# Antibody Fv variants against the chemoreceptor deamidase CheD

The target was the probable chemoreceptor glutamine deamidase CheD from Bacillota.

Target sequence: MSSDDIRVGIADYKIGQAPHRIMTVGLGSCIGTIIYDEKSKVGGLSHIMLPDSKPFSAKSDVNPAKFADTAIPLMYQQLKRRVPNGRFKAKVVGGANMFSFKSATSGTGNIGQRNAEAVMEVLKELRIPVVASHTGGNSGRTMIVDLDDFTCMVRIVHQDVIYI

Starting Fv, numbered sequentially along each chain: VH: QVQLVQSGAEVKKPGASVKVSCKASGYDINDYLINWVRQAPGQGLEWMGWILPVFGETDYAQKVQGRVTMTADTSTSTAYMDLRSLRSDDTAVYYCARANHFSTHLYMDVWGQGTTVTVSS VL: DIVMTQTPLSLSVTPGQPASISCKSSQSVYDSGRGQQLYWYLQKPGQPPQLLIYEASNRYSGVPDRFSGSGSGTDFTLKISRVEAEDVGIYYCMQGFQLPLTFGQGTKVEIK

Predicted structure:
């Protein structure tokens, strides 16, 4: 009953199947998004850093897995090819704002919120229901998803583990 | 290898401006904050502000608010700090330092070599 | 602004002996989600600062295990179990709890 955990690095996504767990660490302002089909036990986990690829469209070396608006549709496209009749759901974890008490100016303190909002908007456009989330705040998180039942364990820095 | 390389020393008169550059290599500048920290002769470290190059967004220390502009050119992987209306108490070594904003740990792990700015009449 | 106060401001140590530096903040730097927002840097002569300890007690990669940090809330300590010649320089604590980021005055460590 050994499981090789599928590890998703920053600015990457991977697709897996039972009996594996799929996980990503280091969710500060980044977002982990699992999109999965319960019946086939297939899921994809994305670890995005930034909300929007469009300001980078002129660059030749853009990694689409870095951005919410490109990573999530691309991963979903691959999931649909693998499970054409899948009924996909999502869970979303991350999006911390590392300084919850910013100065009077807006700025770098809300990148986590921007990422979470972008992910939610993309999932809405794709008509993928978000059935659980743990976003916002200022805590670092690790997201671990069991591909047998899609229980999502969230390890929160300096807090007890929760399950969503 | 990750490094930050700054522009050379500057000598300025009061009332002038100075623009210090900080060129990043070995990593994607869009993935980190760039802090600016200065050190007057014989004194401690003073945080001046930071920039998030990916969006060009900044936060400045109140003491320099209104006199400082921090920018980044992501195509050349270079951050800039422009300090205007220089005074003699702006004489310092100016450091750039990256900080991780996208993971769980915010710390300045790579520093530039420093740029000496001397303001004298 | 959060004021960071270091003691002592200067420390002269026989090689191989321990050293201890205190850092006190004017208010708690504990964040329920990010932990103790207290960092230690060493500035060796003629060099930029280098990170030693993050979040009060975690050694940064490559930092020797003779360096240890401890403390919580407002009171923090950096210990060097056996001071070596390469440890000479000025040690700074920094809080990352709120902007502006602020440093202690520094503690100069030298070998006698």
């Amino acid at each position: 009953m050994s499981s090789d955990d599928i590890r998703v690095g920053i600015a990457d996504y991977k697709i897996g199947q039972a009996p594996h767990r799929i996980m990503t660490v280091g969710l500060g302002s980044c977002i982990g998004t699992i999109i999965y089909d319960e019946k086939s036990k297939v899921g994809g986990l994305s670890h995005i850093m930034l909300p929007d690829s469009k300001p980078f469209s002129a660059k030749s070396d853009v990694n689409p897995a870095k951005f919410a608006d490109t990573a999530i549709p691309l991963m979903y496209q691959q999931l649909k090819r693998r499970v054409p009749n899948g009924r996909f759901k999502a869970k979303v974890v991350g999006g911390a704002n590392m300084f919850s008490f910013k100065s009077a100016t807006s700025g770098t303190g809300n990148i986590g919120q921007r990422n979470a909002e972008a992910v939610m908007e993309v999932l809405k456009e794709l008509r993928i229901p978000v059935v659980a989330s743990h976003t916002g705040g200022n805590s670092g998180r690790t997201m671990i998803v069991d591909l047998d039942d899609f229980t999502c364990m969230v390890r929160i820095v300096h807090q007890d583990v929760i399950y969503i | 290898q990750v490094q930050l390389v700054q522009s050379g020393a500057e000598v300025k008169k009061p009332g002038a401006s100075v623009k210090v550059s900080c060129k990043a290599s070995g990593y994607d500048i869009n993935d980190y904050l760039i802090n600016w920290v200065r050190q007057a002769p014989g004194q401690g470290l003073e945080w001046m502000g930071w920039i998030l190059p990916v969006f060009g967004e900044t936060d400045y220390a109140q003491k320099v608010q209104g006199r400082v502009t921090m920018t980044a050119d992501t195509s050349t992987s270079t951050a800039y700090m422009d300090l205007r209306s220089l005074r003699s108490d702006d004489t310092a070594v100016y450091y750039c330092a990256r900080a991780n904003h996208f993971s769980t740990h915010l710390y300045m792990d790579v520093w530039g070599q420093g740029t000496t700015v001397t303001v004298s009449s | 602004d959060i004021v960071m106060t270091q003691t002592p401001l200067s420390l002269s140590v026989t090689p191989g002996q321990p050293a201890s530096i205190s850092c006190k903040s004017s208010q708690s730097v504990y964040d329920s989600g990010r932990g103790q927002q207290l960092y230690w840097y060493l500035q060796k002569p003629g060099q930029p600062p280098q990170l030693l300890i993050y979040e009060a007690s975690n050694r940064y990669s490559g930092v020797p295990d003779r360096f240890s940090g401890s403390g919580s809330g407002t009171d923090f300590t950096l210990k060097i179990s056996r001071v070596e010649a390469e440890d000479v320089g000025i040690y700074y604590c920094m809080q990352g709890f709120q902007l502006p980021l602020t440093f202690g005055q520094g503690t100069k460590v030298e070998i006698k």

Every structure and every effect on binding described here came from computation, and none was measured in an experiment.

## CDR-H3

The first candidate, VH L106A, was more likely to bind than the starting Fv, by the model, and became the baseline. The starting Fv could not be placed reliably on CheD, whereas this variant settled with VH Ala106 against target Phe99. The leucine may have been too bulky to let that ring approach, although there was no trustworthy earlier structure to compare.

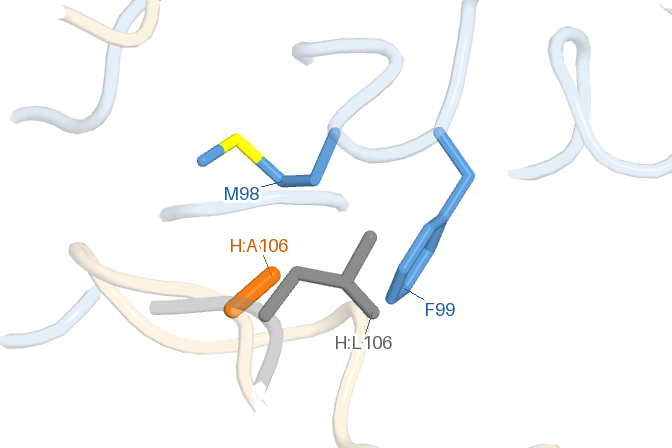
VH L106A beside target Met98 and Phe99, with the old side chain in gray, the new one in orange and target residues in blue. In every panel, a dashed line is a polar contact in that particular model; the text follows the consensus of the predictions, so the two can differ.

VH T104A brought a predicted gain and was kept. The threonine had rested on target Gly140 and Val157; the alanine only grazed these, along with target Gly26, Gly28 and Met98. Elsewhere, VH Glu57 gained a hydrogen bond to the backbone of target Thr108, while packing against target Ser106 and Cys30 was lost. A small side chain plausibly suited this glycine-rich surface, where a loop can lie close to the main chain.

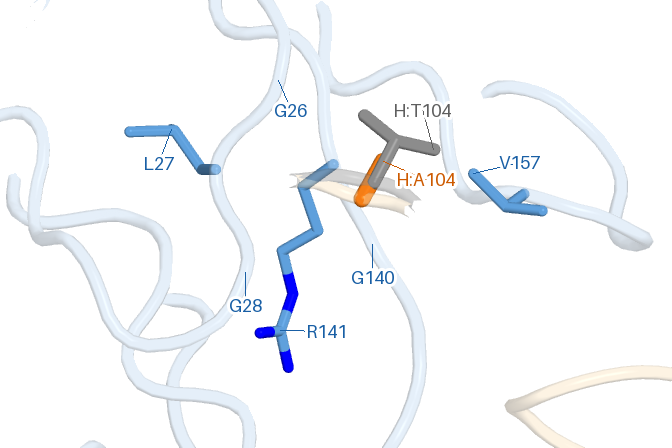
VH T104A among target Gly26, Gly28, Gly140 and Val157.

## CDR-H2 and the middle of CDR-H3

With VH V54K, the modelled interface deteriorated sharply, so valine stayed. It had sat against target Leu50 and Phe56, and the lysine variant had no dependable binding geometry. The likely difficulty was putting a long, charged side chain against a hydrophobic patch.

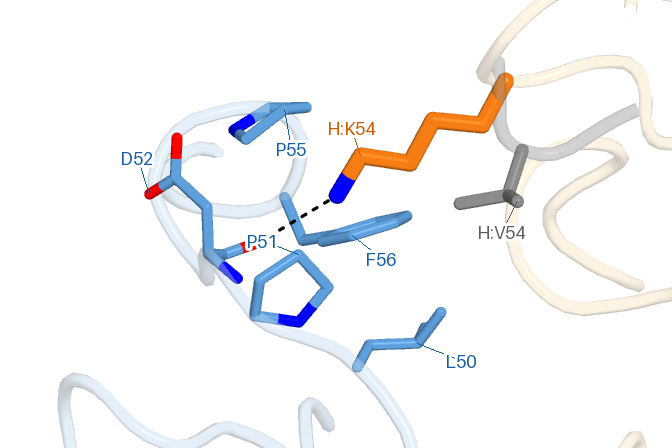
VH V54K near target Leu50, Pro51 and Phe56.

The double change VH E57D/F102T gave a large predicted loss and was dropped. In the baseline, VH Glu57 made a salt bridge with target Arg114 besides its bond to Thr108. VH Phe102 lay against target Ile10 and Met49, its backbone hydrogen-bonded to that of target Gly28. The variant could not be positioned with confidence. A shorter acid, the missing ring or both could have been responsible.

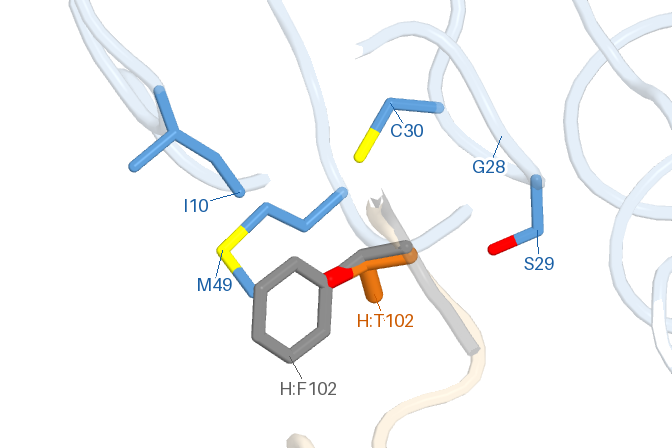
VH F102T with target Ile10, Gly28, Ser29, Cys30 and Met49.

## CDR-L1

VL R34L was expected to hurt binding badly and was not retained. The arginine had lain along target Met98 and Asn138, and with leucine no convincing complex emerged. Hydrophobic bulk alone was apparently no substitute on this partly polar surface.

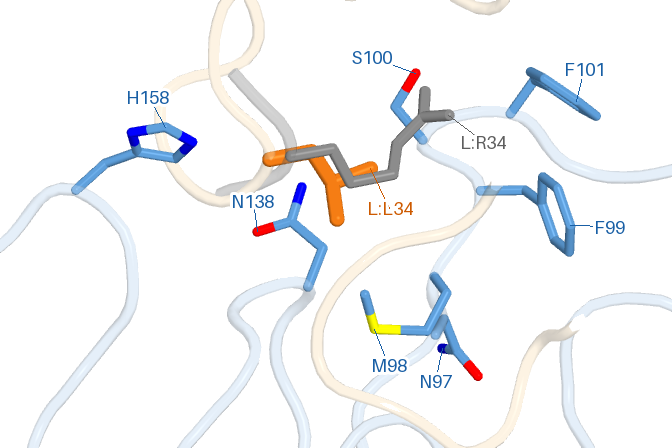
VL R34L near target Met98, Phe101 and Asn138.

VL R34T left the Fv far less likely to bind, by the model, and the baseline stood. Its placement on the target was again uncertain. Since neither a nonpolar nor a small polar residue served, the site probably depended on arginine's reach, its guanidinium group or both.

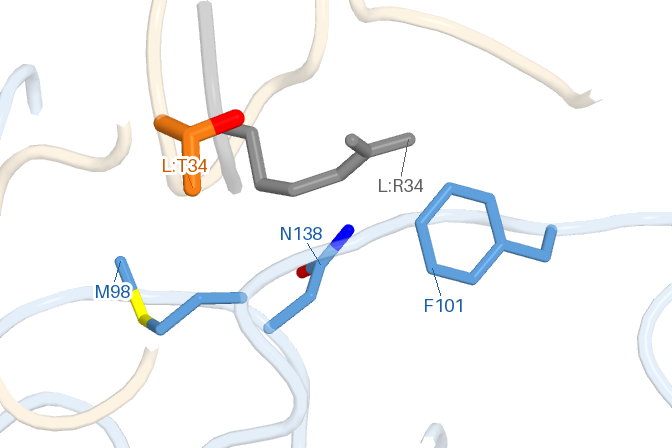
VL R34T with target Met98, Phe101 and Asn138.

## CDR-H2 and CDR-H1

VH T58N left predicted binding essentially unchanged, and threonine remained. Both residues hydrogen-bonded to target Ser106 through their own backbone, which may explain why the side chain mattered little. The bond from VH Glu57 to the backbone of target Thr108 disappeared at no evident cost.

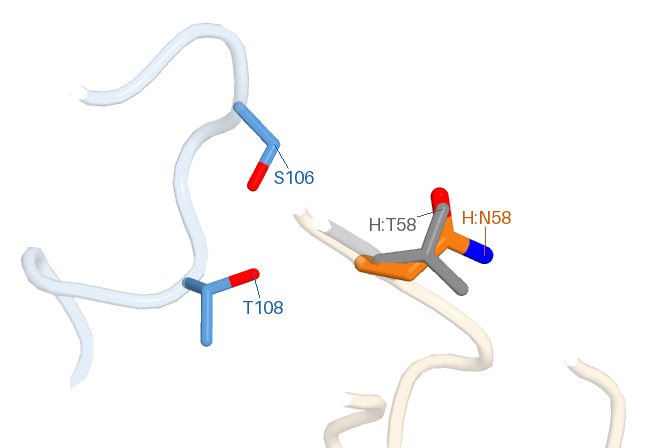
VH T58N next to target Ser106 and Thr108.

With VH W50M/F55Y, the modelled interface improved, and both changes entered the baseline. VH Met50 kept the tryptophan's contacts with target Phe101 and Thr108 but not Phe99. VH Phe55 had touched target Pro51, Ile111 and Arg114; the tyrosine lay against target Pro51, Asp52 and Pro55 and hydrogen-bonded to the Asp52 backbone.

Target Met98 also gained contacts with VH Ala106 and VL Arg34, while target Thr108 and Phe99 lost some other partners. The new hydroxyl offered a plausible explanation, but neither change was tested alone.

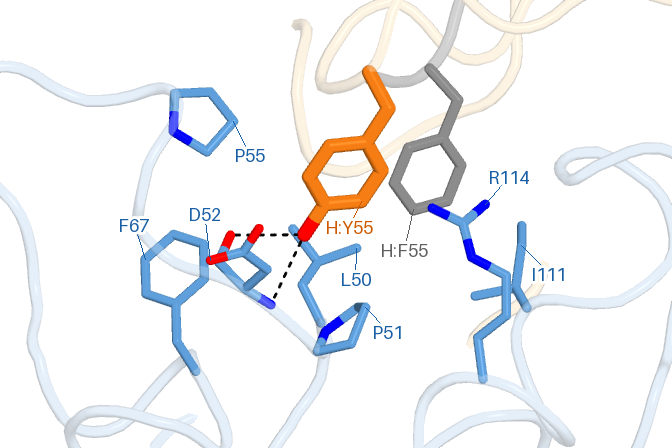
VH F55Y among target Pro51, Asp52, Pro55, Ile111 and Arg114.

VH D28W/D59T produced a predicted loss and was set aside. VH Asp28 had formed a salt bridge with target Lys66, which the tryptophan exchanged for packing against target Phe56 and Val62. VH Asp59 had hydrogen-bonded to target Ser106 and Thr108, and threonine kept only the latter bond. VL Arg34 also lost a bond to the backbone of target Ser100. The added packing, including VH Phe102 on target Cys30, seemingly did not repay these polar losses, though the cost could not be assigned to either change.

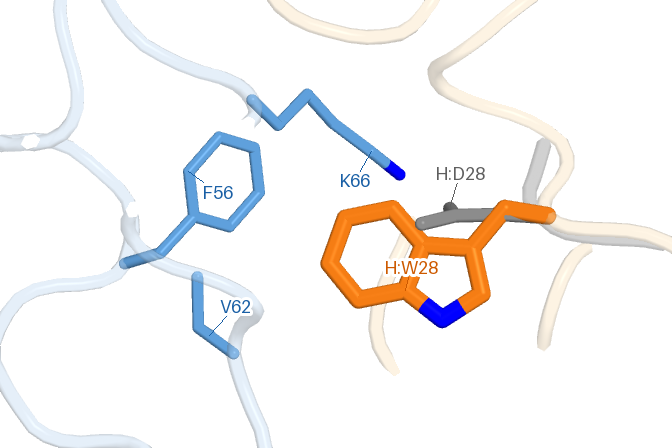
VH D28W with target Phe56, Val62 and Lys66.

## Where CDR-H2 meets CDR-L3

VH M50W together with VL G96L was expected to help binding, and the pair was carried forward. The restored tryptophan touched target Phe99 and Phe101, where methionine had touched Phe101 and Thr108. VL Gly96 had scarcely reached target Phe101, whereas leucine engaged both rings.

VH His101 regained target Phe99, and the backbone of VL Gly33 bonded to target Ser139. Meanwhile, VH Tyr55 lost its bond to target Asp52, and VH Val54 left target Leu50. Fuller enclosure of the two phenylalanines probably outweighed these losses, with each change's share unresolved.

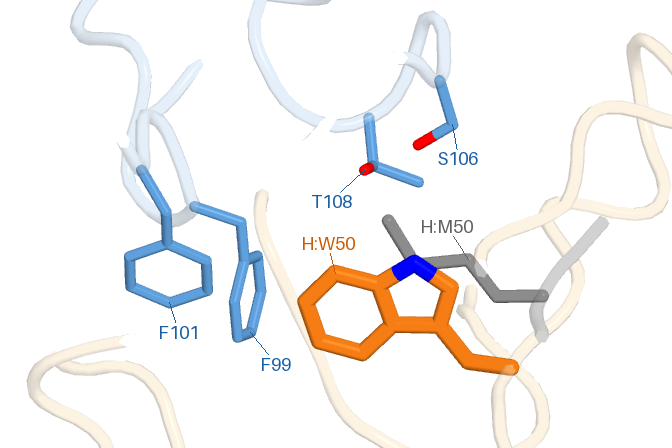
VH M50W beside target Phe99, Phe101 and Thr108.

By the model, VL L96Y was less likely to bind, so leucine was retained. The tyrosine still met target Phe99 but no longer Phe101. A larger, flat ring with a polar tip may have fitted this hydrophobic space less well than a branched aliphatic chain.

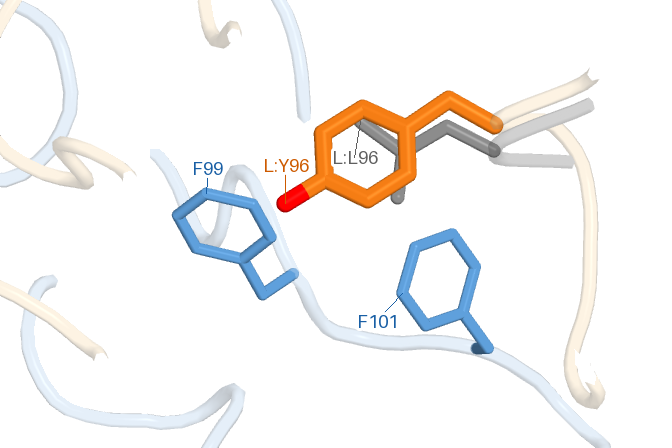
VL L96Y with target Phe99 and Phe101.

## CDR-H1 and the tip of CDR-H2

VH N30Y yielded a predicted gain and joined the baseline. The asparagine had contacted only target Phe56, while the tyrosine spread across target Leu50, Phe56, Lys59 and Lys66. VH Val54 also returned to target Leu50. An aromatic ring can cover both hydrophobic residues and the aliphatic stems of lysines, which likely suited this mixed patch.

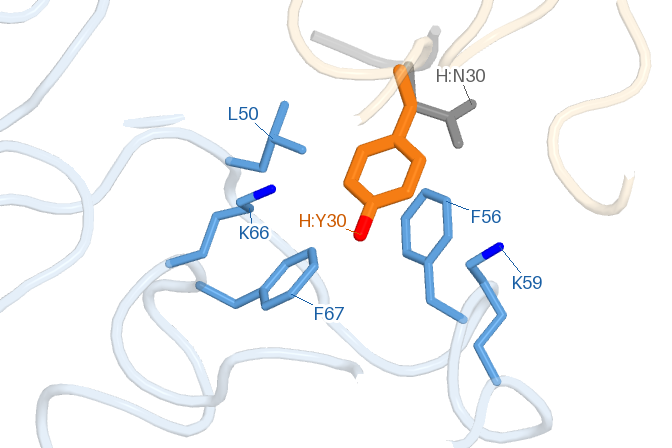
VH N30Y among target Leu50, Phe56, Lys59, Lys66 and Phe67.

With VH Y55H, the modelled interface deteriorated, and the change was discarded. The tyrosine had by now come to rest on target Arg114. Histidine preserved that contact and added a hydrogen bond to the arginine, while VH Asp59 lost its packing against target Ser106. These contacts did not clearly explain the result.

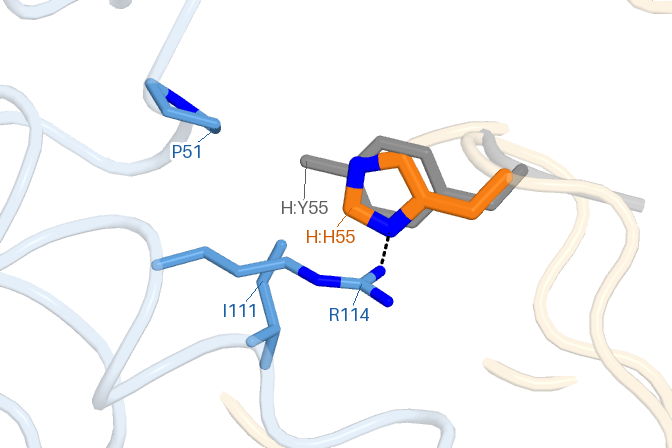
VH Y55H near target Pro51, Ile111 and Arg114.

VH Y55E was expected to hurt binding, and tyrosine again stayed. Glutamate lay against target Arg114 and formed a salt bridge with it, and VH Glu57 picked up target Thr108. However, VH Tyr30, Leu52 and Asp59 lost packing against target Lys66, Ile111 and Ser106, respectively. Both substitutions suggested that the larger ring was worth more here than a polar link to the arginine, perhaps because water competes for such links.

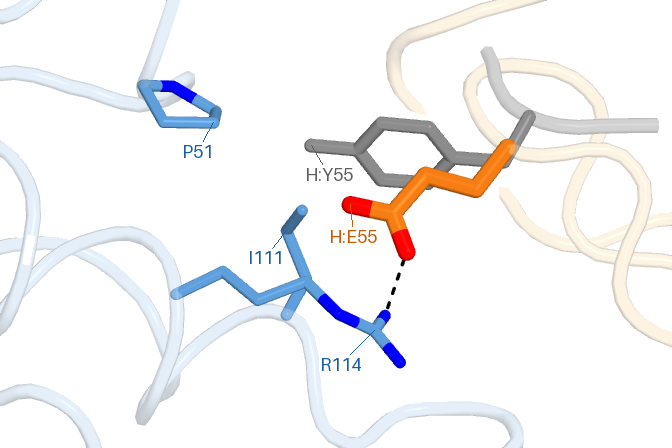
VH Y55E with target Pro51, Ile111 and Arg114.

## The base of CDR-H3

VH A99L made the Fv more likely to bind, by the model, and was kept. Alanine had only brushed target Phe99, whereas leucine packed against it, presumably filling spare room beside the ring. VH Tyr30 added target Phe67, VH Thr74 in the framework reached target Phe56, and VL Arg34 bonded to the backbone of target Met98. VL Leu96 gave up target Phe101, so that particular contact appeared dispensable.

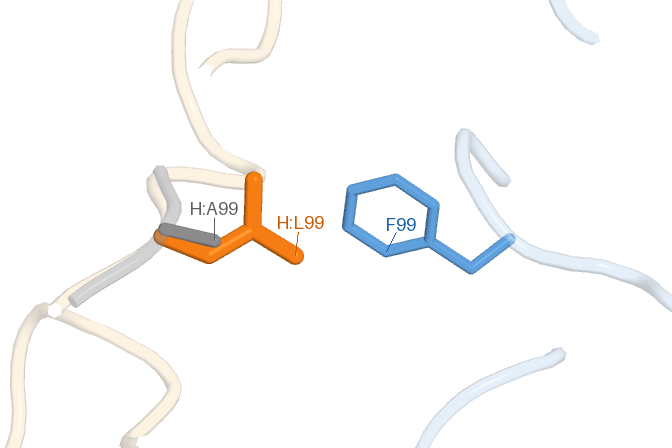
VH A99L beside target Phe99.

## The whole interface

This candidate was the best overall and, by the model, far more likely to bind than the starting Fv. It carried VH N30Y/F55Y/A99L/T104A/L106A and VL G96L, with VH position 50 back at tryptophan.

Final Fv: VH: QVQLVQSGAEVKKPGASVKVSCKASGYDIYDYLINWVRQAPGQGLEWMGWILPVYGETDYAQKVQGRVTMTADTSTSTAYMDLRSLRSDDTAVYYCARLNHFSAHAYMDVWGQGTTVTVSS VL: DIVMTQTPLSLSVTPGQPASISCKSSQSVYDSGRGQQLYWYLQKPGQPPQLLIYEASNRYSGVPDRFSGSGSGTDFTLKISRVEAEDVGIYYCMQLFQLPLTFGQGTKVEIK

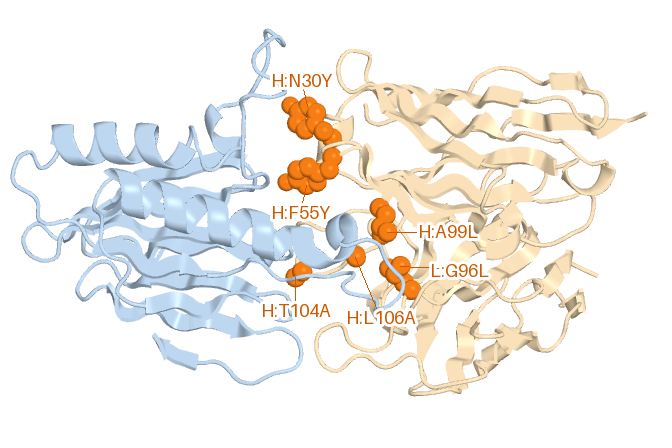
The final complex, with CheD in pale blue, the Fv in pale orange and the side chains that differ from the start as orange spheres.

The predictions favored a fitted hydrophobic enclosure around target Phe99 and Phe101, built from VH Leu33, Trp50, Leu99, His101 and Ala106 with VL Leu96 and Leu99. Size mattered in both directions: leucine was preferred at VH 99 and VL 96, but alanine at VH 106. Alanine was also preferred at VH 104, where CDR-H3 made backbone hydrogen bonds to target Gly26, Gly28 and Ser29 and set VH Phe102 against target Ile10, Cys30 and Met49.

A second patch, around target Leu50 and Phe56, favored an aromatic residue at VH 30 and a compact nonpolar one at VH 54. The preferred designs also kept acids at VH 28 and 31 for target Lys66, glutamate at VH 57 for target Arg114, and aspartate at VH 59 for target Thr108, though none of these was tested alone. Tyrosine suited VH 55, and arginine at VL 34 spanned target Met98, Phe101 and Asn138.

The predictions argued most strongly against lysine at VH 54, shorter replacements for VL Arg34, and the paired change VH E57D/F102T. They also disfavored tyrosine at VL 96, the pair VH D28W/D59T, and giving up VH Tyr55 for a hydrogen bond or salt bridge to target Arg114.